# Side-chain changes in a nanobody against a tail assembly chaperone

The target is a tail assembly chaperone from *Bifidobacterium pullorum*; the sequence shown may be only one domain of it.

Target sequence: MTAKNKKTDNVTETLDDIKTRIEVLHDLPDLTPPNRLNVRQSGETAVTYEMVREAFTQMQEDKDSDLTVTAAVSYINEKMDAWMRLVAVDEAKYDEWAQGREPFELAGAFIALIGFYKGELGKSRRSAKPTPAAESN

Starting nanobody: QVQLQESGGGLVQAGGSLRLSCVASGRTFGNSLDVWFRQAPGKERKFVAAIGGKVTQYAESVKGRFTISRDNAKNTVHLQMNSLKPEDTAVYYCHSLDLEDFDEYWGKGTQVTVSS

The structures and binding effects described here are computed estimates, not measurements, and only experiments could confirm them.

## Gly30→Glu + Leu99→Ile + Phe102→Glu + Asp103→Asn

The starting nanobody served as the first reference, meaning the best design so far. This variant changed one residue in CDR1, Gly30→Glu, and three in CDR3: Leu99→Ile, Phe102→Glu and Asp103→Asn. It was predicted to bind much worse, so the reference stayed as it was.

In the reference, the binder's Phe102 lay against a broad patch of the target: Tyr49, Val52, Arg53, Ile111, Ile114 and Gly115. Glu102 kept only a hydrogen bond to Tyr49 and some packing on Gly115. Nearby, the binder's Asp103 had formed a salt bridge with the target's Arg21, which Asn103 replaced with a hydrogen bond. Ile99 still packed on the target's Arg53 and Phe56 and added Tyr49, while position 30 stayed at the margin, near Gln60. A likely reason for the drop is that a charged side chain suits this largely nonpolar patch poorly, but four changes came together and their effects cannot be separated.

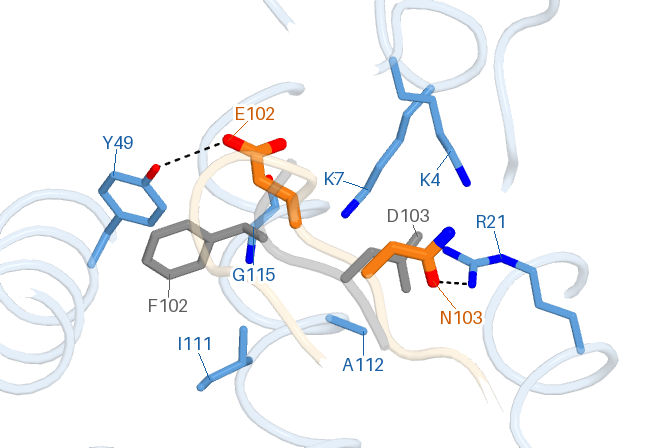
Phe102→Glu and Asp103→Asn, with the old side chains in gray, the new ones in orange and the target's residues, including Arg21, Tyr49, Ile111 and Gly115, in blue. Throughout, dashed lines are the polar contacts of just the one model drawn; a bond that most other predictions lack is treated as absent in the text.

## Val55→Lys

This variant made a single change in CDR2, Val55→Lys. It was predicted to bind better than the reference, and Lys55 was carried forward.

Val55 had packed on the target's Asp62, Thr68 and Val69. Lys55 gave up those contacts, packed on Met59 instead, and its side chain formed hydrogen bonds to the backbone of the target's Ser65 and Leu67. Elsewhere, the binder's Leu99 no longer packed on the target's Arg53. The gain probably reflects the polar reach of lysine: its long side chain can hydrogen-bond, which valine's cannot.

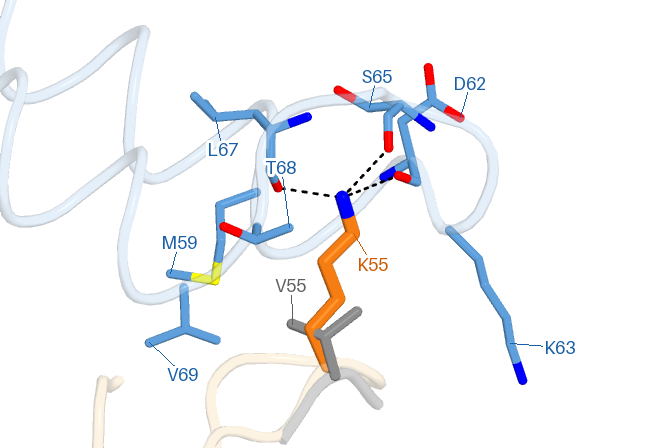
Val55→Lys, shown with the target's Met59, Asp62, Lys63, Ser65, Leu67, Thr68 and Val69.

## Leu99→Phe

Next came Leu99→Phe, in the middle of CDR3. Predicted affinity was higher than the reference's, so Phe99 joined Lys55 in the new reference.

Leu99 had been packing only on the target's Phe56. Phe99 kept that contact and added Val52, Ile76 and Ile111. Small shifts followed around it: the binder's Leu33 now packed on the target's Phe104, Phe37 on Glu102, and Leu97 on Ala107, though Leu97 let go of Phe56. The simplest inference is that a larger nonpolar side chain covered more of a nonpolar surface.

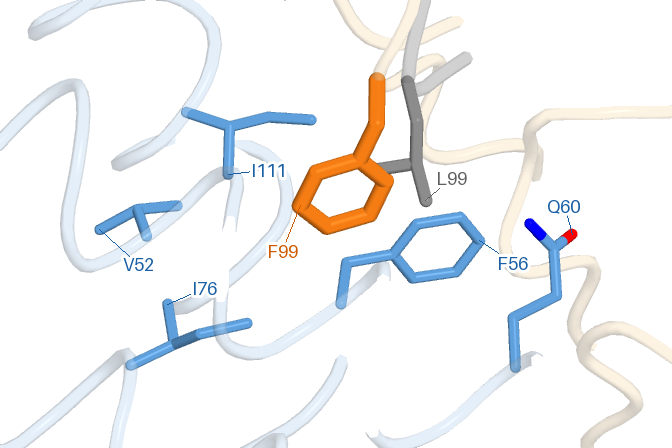
Leu99→Phe, shown with the target's Val52, Phe56, Gln60, Ile76 and Ile111.

## Lys54→Glu

This variant reversed a charge in CDR2, Lys54→Glu. No clear change in affinity was predicted, and the reference kept Lys54.

Lys54 had been only marginally in contact with the target's Gln60, and Glu54 had no steady contact at all. The binder's Val35 also stopped packing on the target's Phe104. With so little contact at position 54 to begin with, a neutral result is unsurprising.

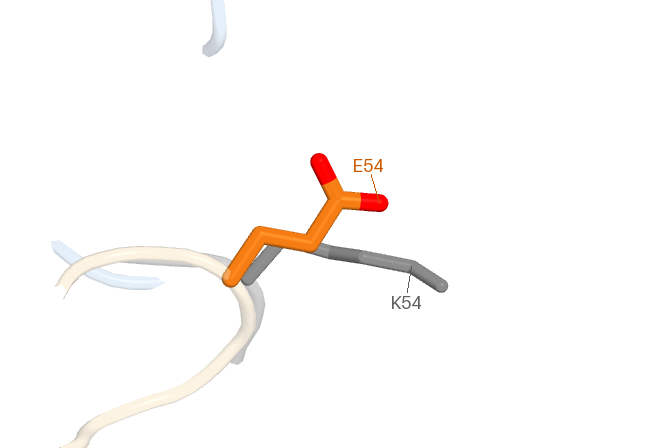
Lys54→Glu, at a position where no target residue is close enough to be drawn.

## Gln57→Arg

Gln57→Arg put a positive charge near the end of CDR2. The variant was predicted to bind about as well as the reference, which was retained.

Gln57 packed on the target's Val69 and hydrogen-bonded to Thr70; Arg57 did both as well. Arginine is also polar and able to hydrogen-bond, which may be why the swap cost nothing. Its added charge brought no new listed contact.

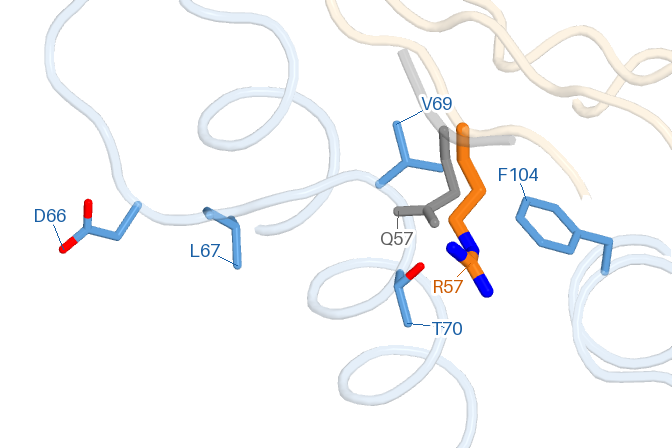
Gln57→Arg, shown with the target's Asp66, Leu67, Val69, Thr70 and Phe104.

## Ala50→Gln + Leu97→Arg + Phe99→Tyr + Asp103→Ser

Here one CDR2 change, Ala50→Gln, was combined with three in CDR3: Leu97→Arg, Phe99→Tyr and Asp103→Ser. Predicted affinity was much lower, and none of the four was kept.

In the reference, these binder residues all touched the target: Ala50 packed on Phe104; Leu97 on Ala107, Gly108 and Ile111; Phe99 on Val52, Phe56, Ile76 and Ile111; and Asp103 paired with Arg21. The model could not place the variant reliably, so its new contacts cannot be read. Adding polarity or charge to nonpolar contacts while removing a salt bridge plausibly hurt, but the share of each change is unknown.

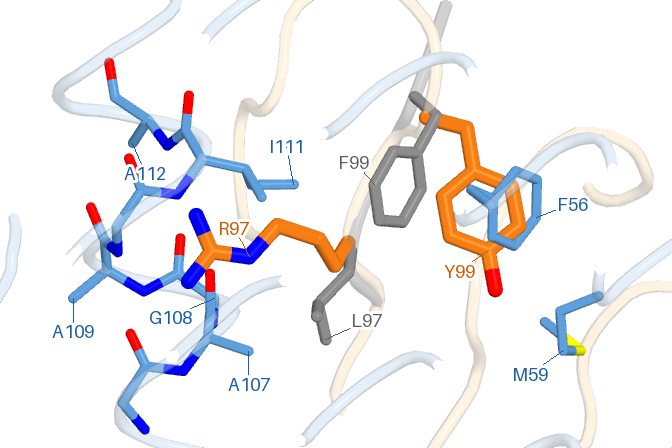
Leu97→Arg and Phe99→Tyr, with the variant laid onto the earlier design's pose, near the target's Phe56, Met59, Ala107, Gly108 and Ile111.

## Ala50→Phe

A single CDR2 change, Ala50→Phe, replaced a very small side chain with a large aromatic one. The variant was predicted to bind much worse, and Ala50 stayed.

On contacts alone, this is a surprise. Ala50 packed only on the target's Phe104, whereas Phe50 packed on Met59, Val69 and Phe104. The neighbors rearranged, however. The binder's Leu33 moved from the target's Phe104 to Met59 and Gln60, Val35 lost Phe104, Phe37 lost Glu102, and Lys55 gained Val69. The added bulk may have disturbed a close fit, although the contacts do not prove it. More contacts at one position need not mean a better interface.

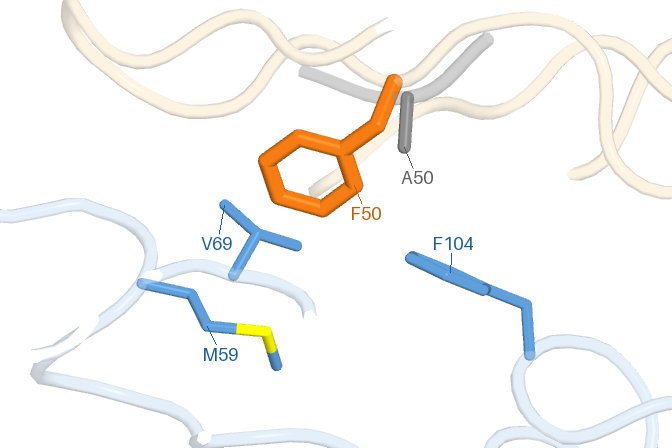
Ala50→Phe, shown with the target's Met59, Val69 and Phe104.

## Phe102→Met

Phe102→Met, in CDR3, exchanged an aromatic side chain for a flexible nonpolar one. It left predicted affinity essentially unchanged, and the reference kept Phe102.

Met102 held on to the target's Tyr49, Arg53 and Ile111 but lost Val52, Ile114 and Gly115. Meanwhile, the backbone of the binder's Phe99 gained a hydrogen bond to the target's Arg53. Because methionine is also sizable and nonpolar, it may have preserved enough of the contact.

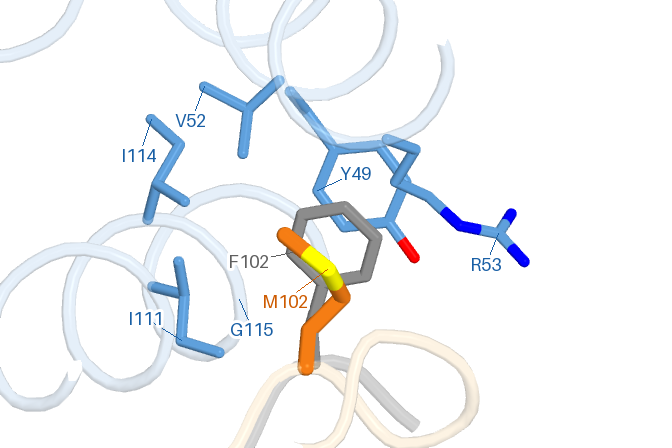
Phe102→Met, shown with the target's Tyr49, Val52, Arg53, Ile111, Ile114 and Gly115.

## Ser32→Val + Thr56→Asn + Phe102→Trp + Glu104→Ile

This variant joined Ser32→Val in CDR1 and Thr56→Asn in CDR2 to two CDR3 changes, Phe102→Trp and Glu104→Ile. Taken together, they produced no clear difference in predicted binding, and the reference was unchanged.

Trp102 kept every target contact of Phe102 and added a hydrogen bond to Tyr49. Ile104 kept packing on the target's Ile22 and Gly108 and gained Ile111, but lost the hydrogen bond that Glu104 had made to the backbone of Ala109. Val32 and Asn56 remained marginal, and the binder's Gln57 gained a hydrogen bond to the backbone of the target's Thr70. Nonpolar contact largely survived, which fits the neutral result, though opposing effects could also have canceled out.

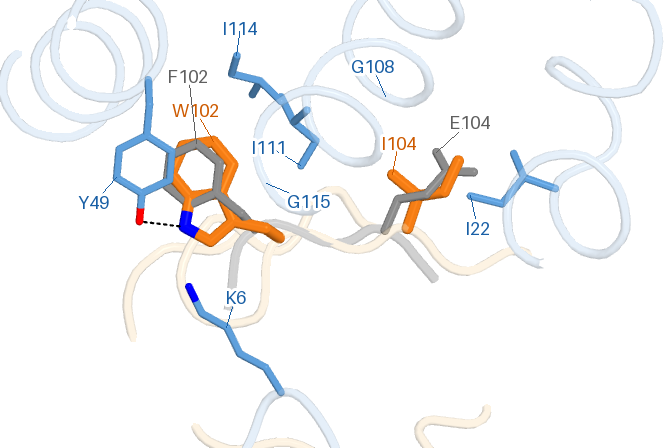
Phe102→Trp and Glu104→Ile, shown with the target's Ile22, Tyr49, Gly108, Ile111, Ile114 and Gly115.

## Gly30→Ala + Ala50→Tyr + Lys54→Asp + Thr56→Leu

Gly30→Ala in CDR1 was combined with three CDR2 changes: Ala50→Tyr, Lys54→Asp and Thr56→Leu. The variant was predicted to bind much worse and was set aside.

Tyr50 packed on the target's Met59, Val69 and Phe104 and hydrogen-bonded to the backbone of Met59. Asp54 packed on the target's Lys63, while positions 30 and 56 offered next to nothing. Against these gains, the binder's Asn31 lost its hydrogen bond to the target's Gln60, and Leu33 and Val35 lost Phe104. Bulk at position 50 is a reasonable suspect, since Phe50 alone had also done badly, but this variant does not isolate it.

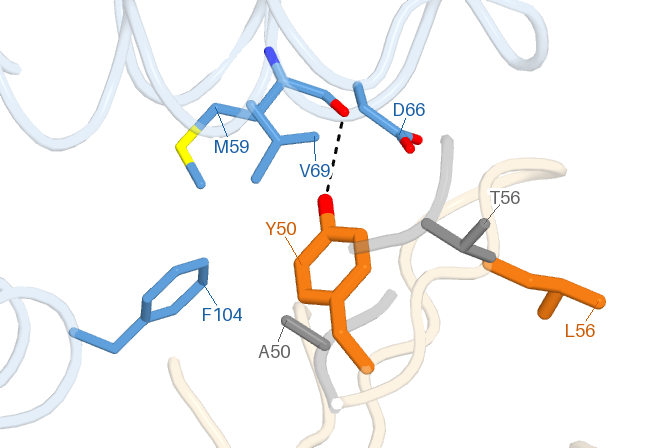
Ala50→Tyr and Thr56→Leu, shown with the target's Met59, Asp66, Val69 and Phe104.

## Asp103→Glu

Asp103→Glu lengthened an acidic side chain in CDR3. Predicted affinity held steady, and Asp103 remained in the reference.

Glu103 preserved the salt bridge with the target's Arg21 and also packed on Lys6, but it came close to the target's Glu13, which carries the same charge. The binder's Tyr105 began packing on the target's Asn5, the backbone of Trp106 hydrogen-bonded to Asn5, and Val35 lost Phe104. Keeping the negative charge opposite Arg21 probably explains why the change was tolerated.

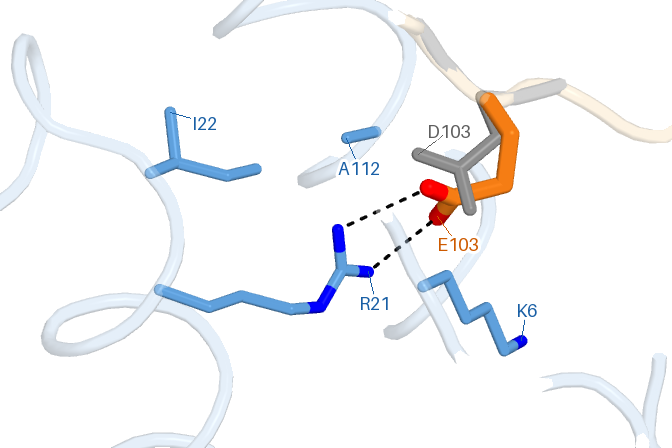
Asp103→Glu, shown with the target's Lys6, Arg21, Ile22 and Ala112.

## Lys55→His + Leu97→Phe + Phe99→Trp + Phe102→Pro

Lys55→His in CDR2 was joined by three CDR3 changes: Leu97→Phe, Phe99→Trp and Phe102→Pro. Predicted affinity fell sharply, so the reference was kept.

The binder's placement on the target shifted. Pro102 was left with only a slight contact with Ala112, in place of the wide patch covered by Phe102. Trp99 made many contacts, including a hydrogen bond to the target's Tyr49, while Phe97 packed on Phe56 and Ile111 but lost Ala107 and Gly108. His55 packed on Met59 and Val69, and the binder's Asn31 lost its hydrogen bond to Gln60. Losing the large nonpolar side chain at 102 may have contributed, but the four effects remain entangled.

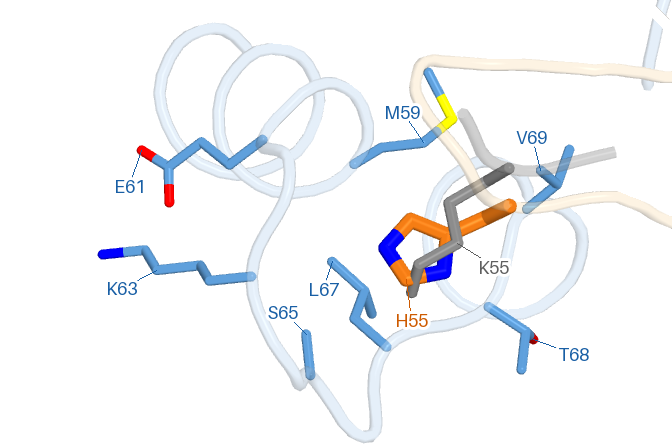
Lys55→His, shown with the target's Met59, Glu61, Lys63, Ser65, Leu67, Thr68 and Val69.

## Asn31→Asp + Gly52→Tyr + Lys55→Leu + Thr56→Asn

This variant changed Asn31→Asp in CDR1 and Gly52→Tyr, Lys55→Leu and Thr56→Asn in CDR2. It was predicted to bind much worse, and nothing was carried forward.

In the reference, the binder's Asn31 hydrogen-bonded to the target's Gln60 and Lys55 packed on Met59, while Gly52 and Thr56 sat at the margins. The variant could not be placed with confidence, so no replacement contacts can be described. Swapping lysine for leucine removed a charged, polar group from position 55, one possible cause among several.

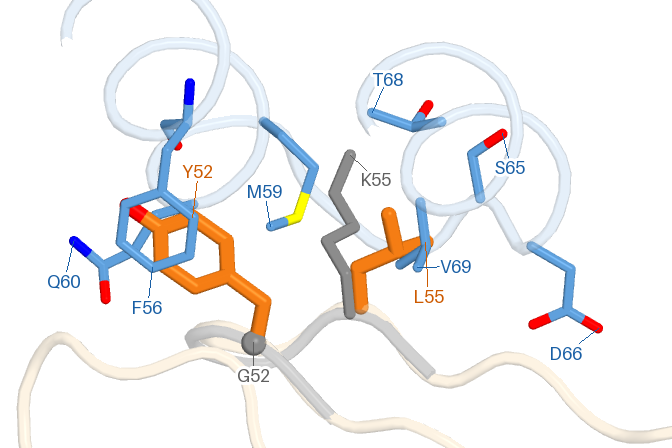
Gly52→Tyr and Lys55→Leu, with the variant laid onto the earlier design's pose, near the target's Phe56, Met59, Gln60, Ser65 and Val69.

## Lys54→Glu + Leu97→Ile + Phe102→Met + Glu104→Ala

Lys54→Glu in CDR2 was combined with Leu97→Ile, Phe102→Met and Glu104→Ala in CDR3. The variant was predicted to bind better, and all four changes entered the reference.

Ile97 kept the target contacts of Leu97: Ala107, Gly108 and Ile111. Met102 again packed on Tyr49, Arg53 and Ile111. Ala104 kept only Gly108, losing the packing on Ile22 and the hydrogen bond to the backbone of Ala109. Glu54 lay marginally near the target's Lys63. The backbone of the binder's Gly53 gained a hydrogen bond to the target's Gln60, while Phe99 lost Val52.

These contacts do not clearly account for the gain. Lys54→Glu and Phe102→Met had each been neutral alone, and the other two changes were never tested separately, so the credit belongs to the combination.

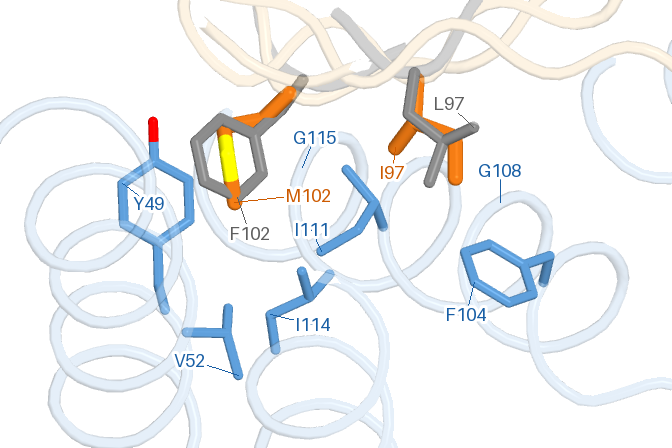
Leu97→Ile and Phe102→Met, shown with the target's Tyr49, Val52, Phe104, Gly108, Ile111, Ile114 and Gly115.

## Thr56→Glu

Thr56→Glu placed a negative charge in CDR2. The variant was predicted to bind about equally well, and the reference kept Thr56.

Both Thr56 and Glu56 touched the target's Val69 only slightly. A side chain with so little contact probably has little influence.

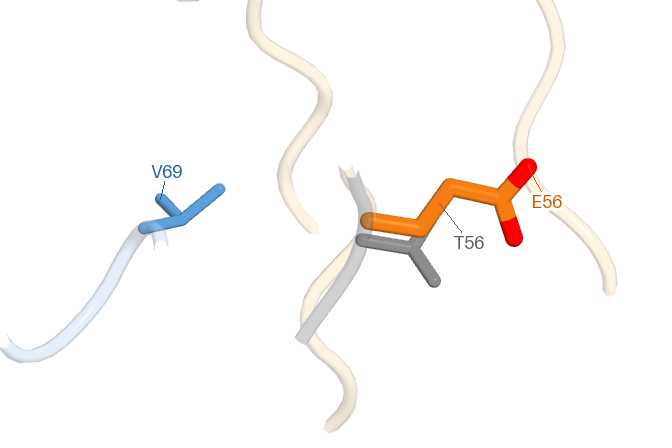
Thr56→Glu, shown with the target's Val69.

## The best design

The best design carried Lys54→Glu, Val55→Lys, Leu97→Ile, Leu99→Phe, Phe102→Met and Glu104→Ala. It was predicted to bind much better than the starting nanobody.

Final nanobody: QVQLQESGGGLVQAGGSLRLSCVASGRTFGNSLDVWFRQAPGKERKFVAAIGGEKTQYAESVKGRFTISRDNAKNTVHLQMNSLKPEDTAVYYCHSIDFEDMDAYWGKGTQVTVSS

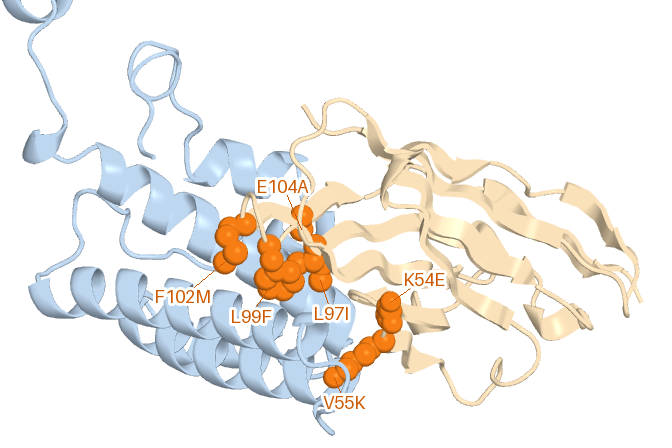
The whole final complex, with the target in pale blue, the binder in pale orange and the side chains that differ from the start as orange spheres.

## What this target wants from a binder

The predictions favor a nonpolar CDR3 core set against the target's helices. At position 99, phenylalanine has the clearest support, since it improved the design alone; isoleucine, tyrosine and tryptophan appeared only in groups that did badly. Position 102 favors a sizable nonpolar side chain: phenylalanine and methionine were equivalent when compared directly, and tryptophan was tolerated in a group. Glutamate and proline there belonged to poor combinations. At 97, leucine or isoleucine looks suitable, while arginine and phenylalanine remain doubtful.

Around this core, polar groups have specific partners. Lysine at 55 is well supported over valine, and in the final model it hydrogen-bonds to the target's Ser65 and to the backbone of Met59, Asp62 and Leu67. Histidine and leucine there came only in failing mixtures. An acid at 103 suits the target's Arg21, with aspartate and glutamate about equal. The binder's Arg45, never varied, pairs with the target's Glu23 and Glu105.

Position 50 favors a small residue. Phenylalanine alone was strongly unfavorable despite its extra contacts, and the groups containing tyrosine or glutamine also did poorly. Positions 54, 56 and 57 appear more forgiving, as glutamate at the first two and arginine at the third were neutral alone. Position 104 accepted isoleucine or alanine within groups, though neither was isolated.

The predictions therefore advise against bulk at position 50, and more tentatively against charge within the nonpolar CDR3 core or losing the acid opposite Arg21. They also suggest judging a change by the whole interface, not by how many contacts one new side chain makes.